Side-chain replacements in a minibinder against methionine–tRNA ligase

A methionine set in a loop is the most distinctive residue of this site on methionine–tRNA ligase, the enzyme that attaches methionine to its tRNA. The site also includes strands bearing small and branched nonpolar side chains, and a loop where a serine precedes an arginine and a lysine. All structures and binding outcomes described here come from computation, and none has been measured.

The target sequence is: MSQENSNPPANSGVPSQDVEGSRITIEDFSRIQMRVGQIVEAEKVAGSRKLMKLRVDIGDEVRQVVAGIAEAYDSATLLNRKVVVVVNLKPARLMGVESNGMIVAASVDGRPVLATFTEEVPNGSLLK

The starting minibinder, 72 residues long, is: GKSEYEKIEAIVAELVELSDSPEIIYLLMSIFAEPTEEDAIKKFEKVAEIIKKLSPKDYERLLKLMEKYLNQ

This is the structural model for those sequences.
Amino acid sequence: MSQENSNPPANSGVPSQDVEGSRITIEDFSRIQMRVGQIVEAEKVAGSRKLMKLRVDIGDEVRQVVAGIAEAYDSATLLNRKVVVVVNLKPARLMGVESNGMIVAASVDGRPVLATFTEEVPNGSLLK
Amino acid sequence: GKSEYEKIEAIVAELVELSDSPEIIYLLMSIFAEPTEEDAIKKFEKVAEIIKKLSPKDYERLLKLMEKYLNQ
Repeated sequence: MSQENSNPPANSGVPSQDVEGSRITIEDFSRIQMRVGQIVEAEKVAGSRKLMKLRVDIGDEVRQVVAGIAEAYDSATLLNRKVVVVVNLKPARLMGVESNGMIVAASVDGRPVLATFTEEVPNGSLLK
Repeated sequence: GKSEYEKIEAIVAELVELSDSPEIIYLLMSIFAEPTEEDAIKKFEKVAEIIKKLSPKDYERLLKLMEKYLNQ
């Protein structure tokens, strides 16, 4: 797509082209709060193949988080694992199970791969 | 007769099982955090438009599920 912003003052608006994944400002990014979380409980959601119900220690509280990782990770392998948690999302709910955060994962050929840390980091540490 | 809300719940539950996207799964679950059934139905419509932009694959799945459940 080659449509560009016009240089003439009368047309300084954004081009009409739909920009996939439009760039955000640093101010937009700074609204997202991410913290180190440690998984202290993990349990598959009954009736779901993909949903895992997690209790995650984010430093100042332990919080329930639901993630679609159950086909990629067994509950036992998740215990004590440190993960990246988006902590300032509004709550989400499905079939009576509430989630108060989102765990960040890469998508590799449709499979989630959890983000983690190369060194020891305290629970609740802020990601920047 | 299932209500529109119950049909949406079935659609969302199935799509959650098909999607590989943490963002889309969270968007789908956000529908049922709305305070009323009427608000949830409105949120479903907004979420569908977001999914259309984020994942053509999940959007096609959504359309098939809507045909399955909303034509009952």

The binder meets the target with its first two helices and the loop between them. Each candidate makes one replacement in the binder and is compared with the reference, the best design up to that point.

The first candidate carries Y26T in the second helix, and the predicted effect is strongly negative. The tyrosine rests against target L89, A92, G101 and M102 and hydrogen-bonds to the backbone of K90 and S99. Threonine keeps only the M102 contact, probably because it is too short to span the surface that the ring and its hydroxyl cover.

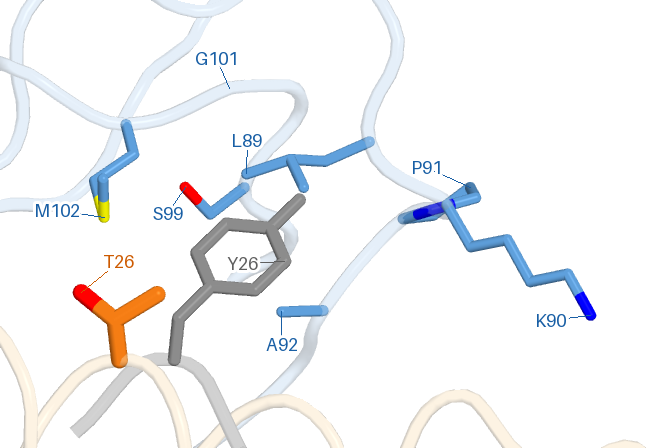
Y26T is shown with the old side chain in gray, the new one in orange and target residues, including L89, K90, S99 and M102, in blue. Each close-up shows one of several predicted models, with close polar atoms joined by dashes; the description keeps to bonds found in a majority of the models.

A33M, farther along that helix, is computed to be unfavorable. Alanine touches target A92, whereas methionine also reaches P91 and R93, and binder Y26 gains a hydrogen bond to the backbone of target G101. These added contacts do not explain the decline.

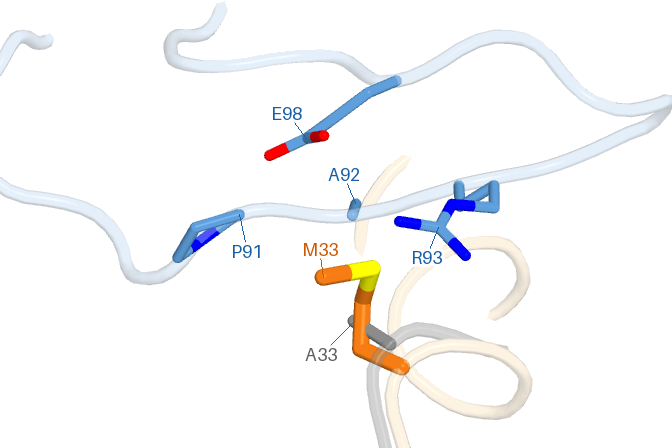
A33M appears beside target P91, A92 and R93.

For M29F, also in the second helix, the predicted effect is strongly negative. Methionine lies among target V66, A92, R93 and L94, with a backbone-to-backbone hydrogen bond to R93. The candidate cannot be placed reliably, so its contacts are unknown, but a rigid ring may fit here less well than a flexible chain.

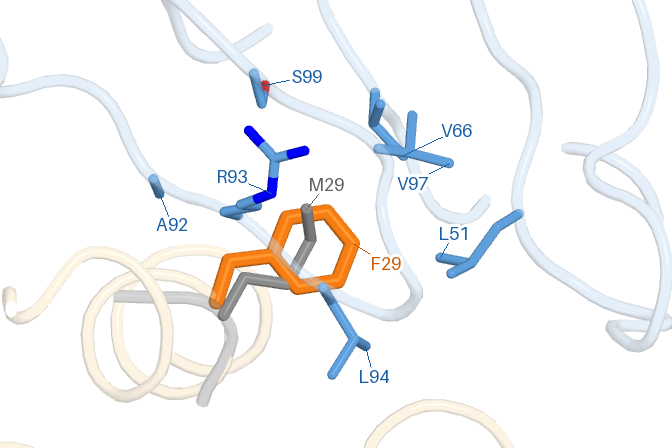
M29F is drawn among target V66, A92, R93 and L94.

In the first helix, E17N is computed to be unfavorable. Both residues hydrogen-bond to the backbone of target R49 and K50, but asparagine rests on R49 and gives up glutamate's hydrogen bond and packing with S48. Losing a negative charge beside this basic loop may add to the cost.

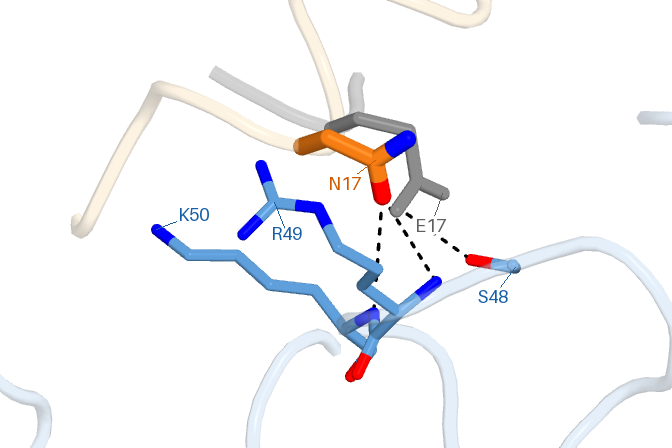
E17N is shown with target S48, R49 and K50.

The second-helix replacement I25R has a strongly negative predicted effect. Isoleucine only grazes target L51 and G68, and no dependable arrangement of the complex emerges with arginine. Such light contacts explain little, although a long, charged side chain may be hard to accommodate here.

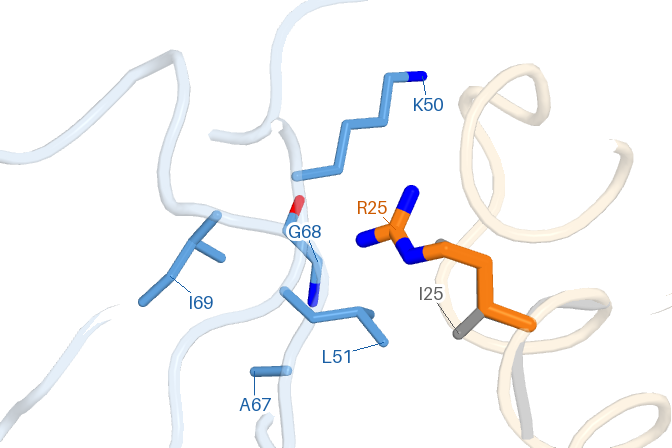
I25R, laid onto the reference's pose, is shown near target L51, A67 and G68.

V16Q, in the first helix, is computed to be strongly unfavorable. Valine sits against target L51 and L94, while the glutamine candidate's position on the target is uncertain. A polar amide is probably a poor partner for these leucines.

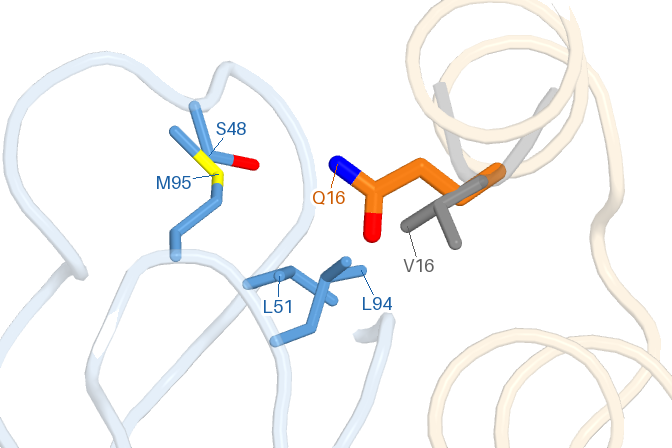
V16Q appears with target S48, L51, L94 and M95.

With A13K, a turn earlier in that helix, the predicted effect is positive, and this candidate becomes the reference. Alanine scarcely reaches target L94 and M95. Lysine lies against M95, and binder V12 gains contact with target L94. The benefit plausibly comes from lysine's hydrocarbon stretch, since no salt bridge appears.

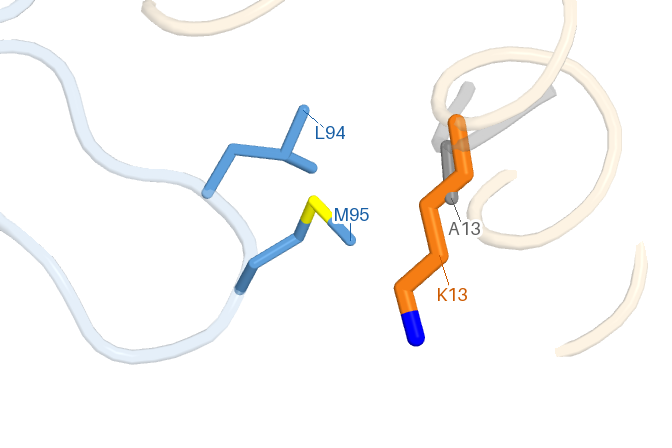
A13K is drawn beside target L94 and M95.

A33L is computed to be strongly unfavorable. Like methionine, leucine extends alanine's contact with target A92 to P91 and R93. Elsewhere, binder V12 loses target L94, and binder D20 loses a hydrogen bond to the backbone of target G110. Both replacements at position 33 suggest that extra bulk there disturbs how the binder sits.

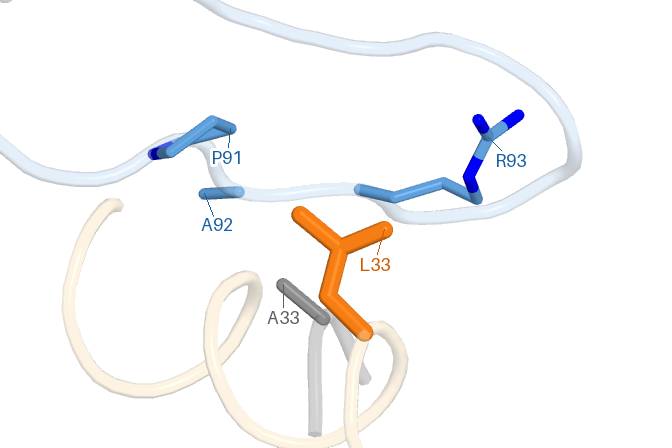
A33L is shown against target P91, A92 and R93.

The predicted effect of S30F, in the second helix, is negative. Serine lightly brushes target A92, whereas phenylalanine leans on K90. The contacts offer no clear reason for the result.

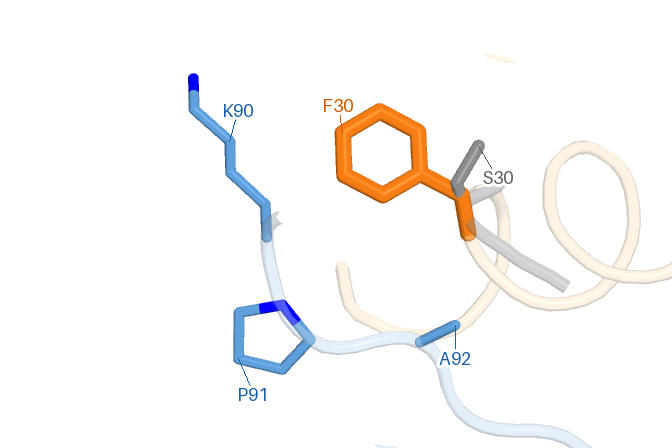
S30F appears near target K90, P91 and A92.

Near the start of the second helix, E23I is computed to be favorable, and it joins A13K in the reference. Glutamate hardly meets target M102, but isoleucine settles against it, and binder P22 gains contact with target A105. A nonpolar side chain probably suits the methionine better than a carboxylate does.

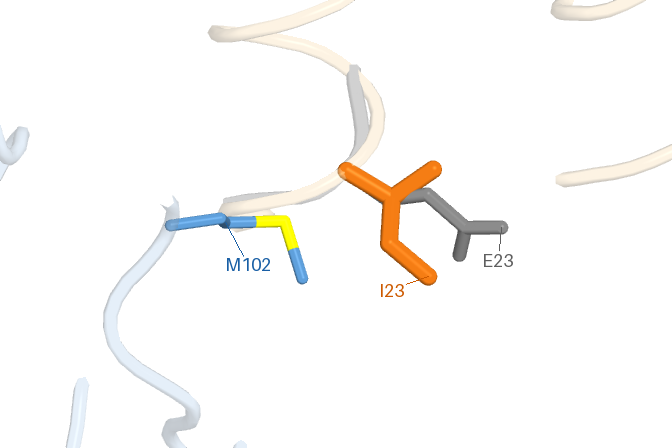
E23I is drawn with target M102.

For E17D, the predicted effect is about neutral, and the reference keeps glutamate. Aspartate preserves the packing against target S48 and R49, the hydrogen bond to S48 and those to the backbone of R49 and K50. The shorter acid apparently does the same job.

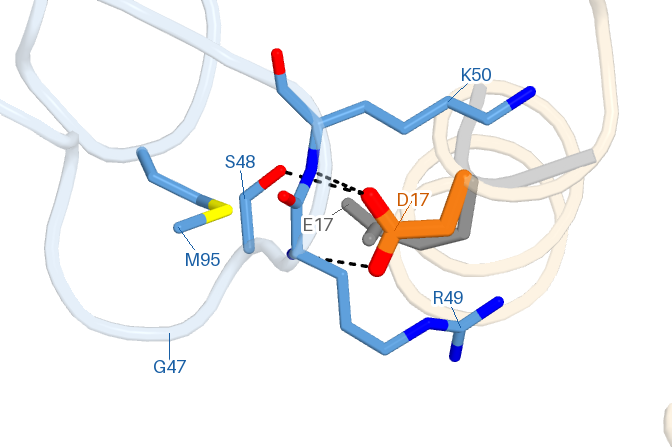
E17D is shown alongside target S48, R49 and K50.

At the same position, E17Y is computed to be unfavorable. Glutamate's network with target S48, R49 and K50 gives way to a hydrogen bond from the tyrosine's backbone to K50, and binder L18 loses its own backbone bond to that lysine. The ring seems unable to stand in for a carboxylate.

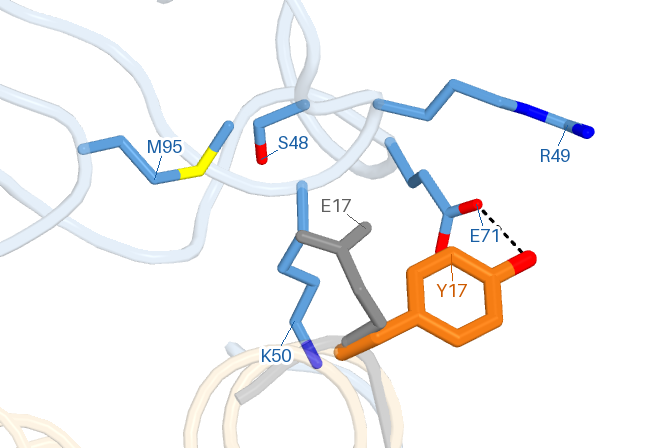
E17Y appears with target S48, R49, K50 and E71.

M29T has a negative predicted effect. Threonine retains the backbone bond to target R93 and the contact with L94, but lacks methionine's packing against V66, A92 and R93. The shorter side chain probably leaves this largely nonpolar patch underfilled.

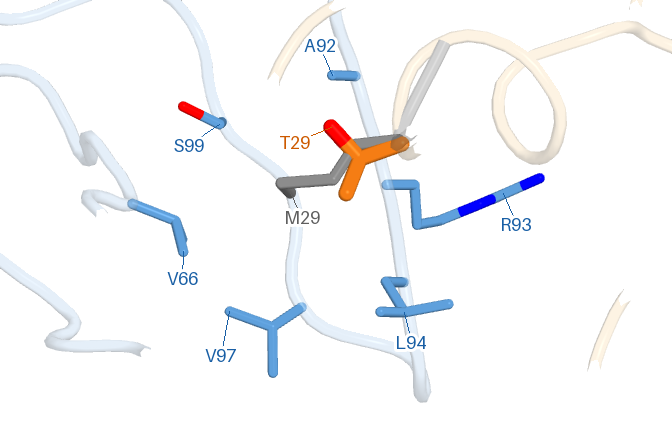
M29T is drawn among target V66, A92, R93 and L94.

M29F, now on the reference carrying A13K+E23I, is again computed to be strongly unfavorable. Here phenylalanine keeps methionine's contacts and adds target L51, but binder L18 loses its backbone bond to target K50, and binder A33 parts from target A92. The ring may fit only by shifting the rest of the interface.

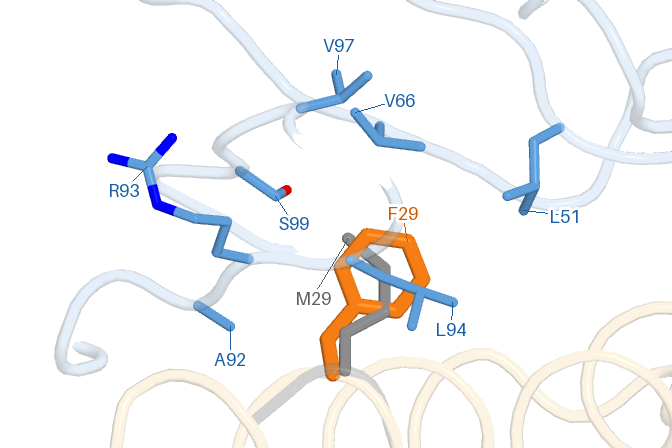
M29F is shown with target L51, V66, A92, R93 and L94.

With P22E, early in the second helix, the predicted effect is positive, and the replacement enters the reference. Proline contacts target M102 and A105. Glutamate keeps M102, exchanges A105 for A67 and hydrogen-bonds to the backbone of target G68. That bond, which a proline side chain cannot make, is a likely source of the gain.

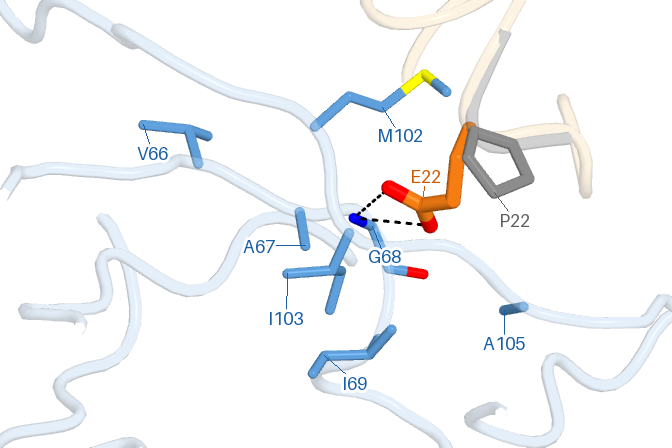
P22E appears among target A67, G68, M102 and A105.

The charge reversal E17K is computed to be unfavorable. Glutamate's hydrogen bonds to target S48 and the backbone of R49 and K50 disappear, leaving lysine in only glancing contact with K50. Repulsion from the basic loop may contribute.

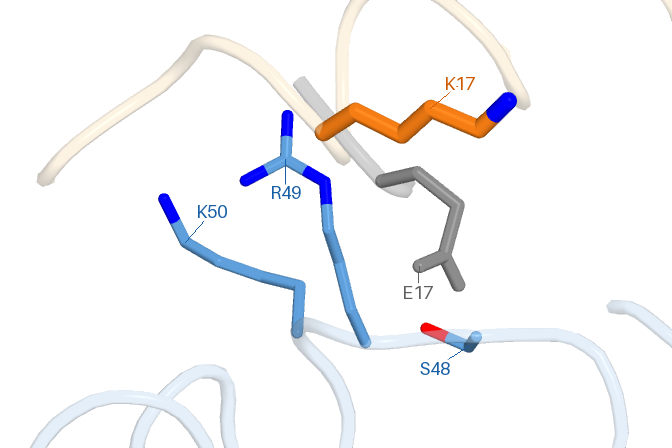
E17K is drawn beside target S48, R49 and K50.

In the loop between the helices, S19Y has a negative predicted effect. Either residue hydrogen-bonds through its backbone to target K50, so the ring adds no contact, while binder A33 loses touch with target A92. A small shift of the binder is possible, but the local contacts leave the cause open.

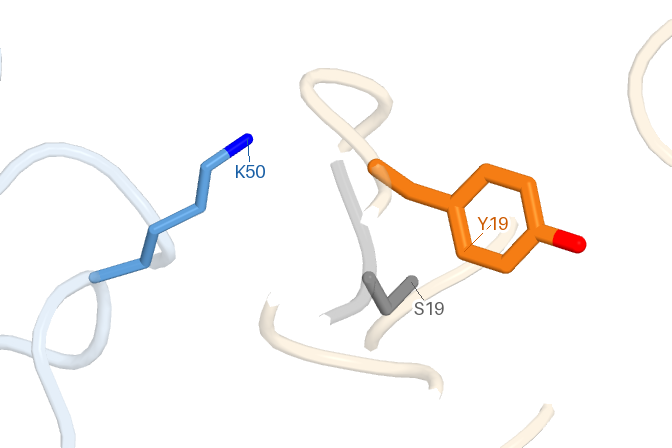
S19Y is shown next to target K50.

The best design overall carries A13K+P22E+E23I. Relative to the start, the combined predicted effect is strongly positive, and the interface is modelled with confidence.

Its sequence is: GKSEYEKIEAIVKELVELSDSEIIIYLLMSIFAEPTEEDAIKKFEKVAEIIKKLSPKDYERLLKLMEKYLNQ

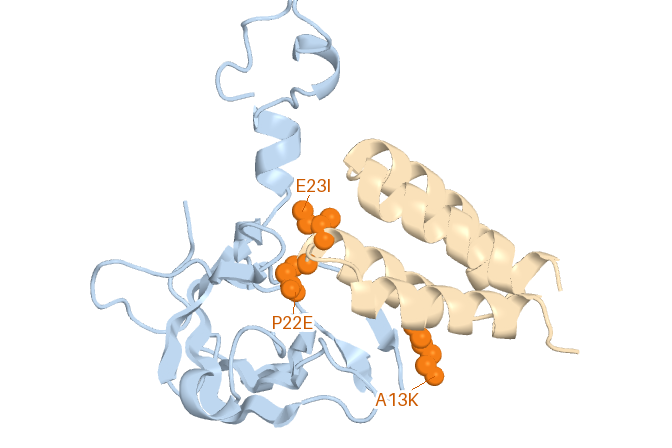
The final complex is shown with the target in pale blue, the binder in pale orange and the side chains that differ from the start as orange spheres.

The predictions favor a binder with a closely fitted, mostly nonpolar core. They call for a compact hydrophobic residue at binder position 16 against target L51 and L94, a tyrosine at 26 that covers target M102 and bonds to the nearby backbone, and a flexible methionine at 29 over target V66, A92 and L94. Around this core, they favor lysine at 13 and isoleucine at 23, which reach target M95 and M102 respectively. Acidic side chains are preferred where the target offers backbone hydrogen bonds, with glutamate or aspartate at 17 for the loop from S48 to K50, and glutamate at 22 for G68.

The same predictions argue against neutral or basic replacements at binder position 17, glutamine at 16, arginine at 25, a short side chain at 26, and either threonine or phenylalanine at 29. They also favor keeping positions 19, 30 and 33 small, since the larger residues tried there are computed to be unfavorable even when they touch more of the target.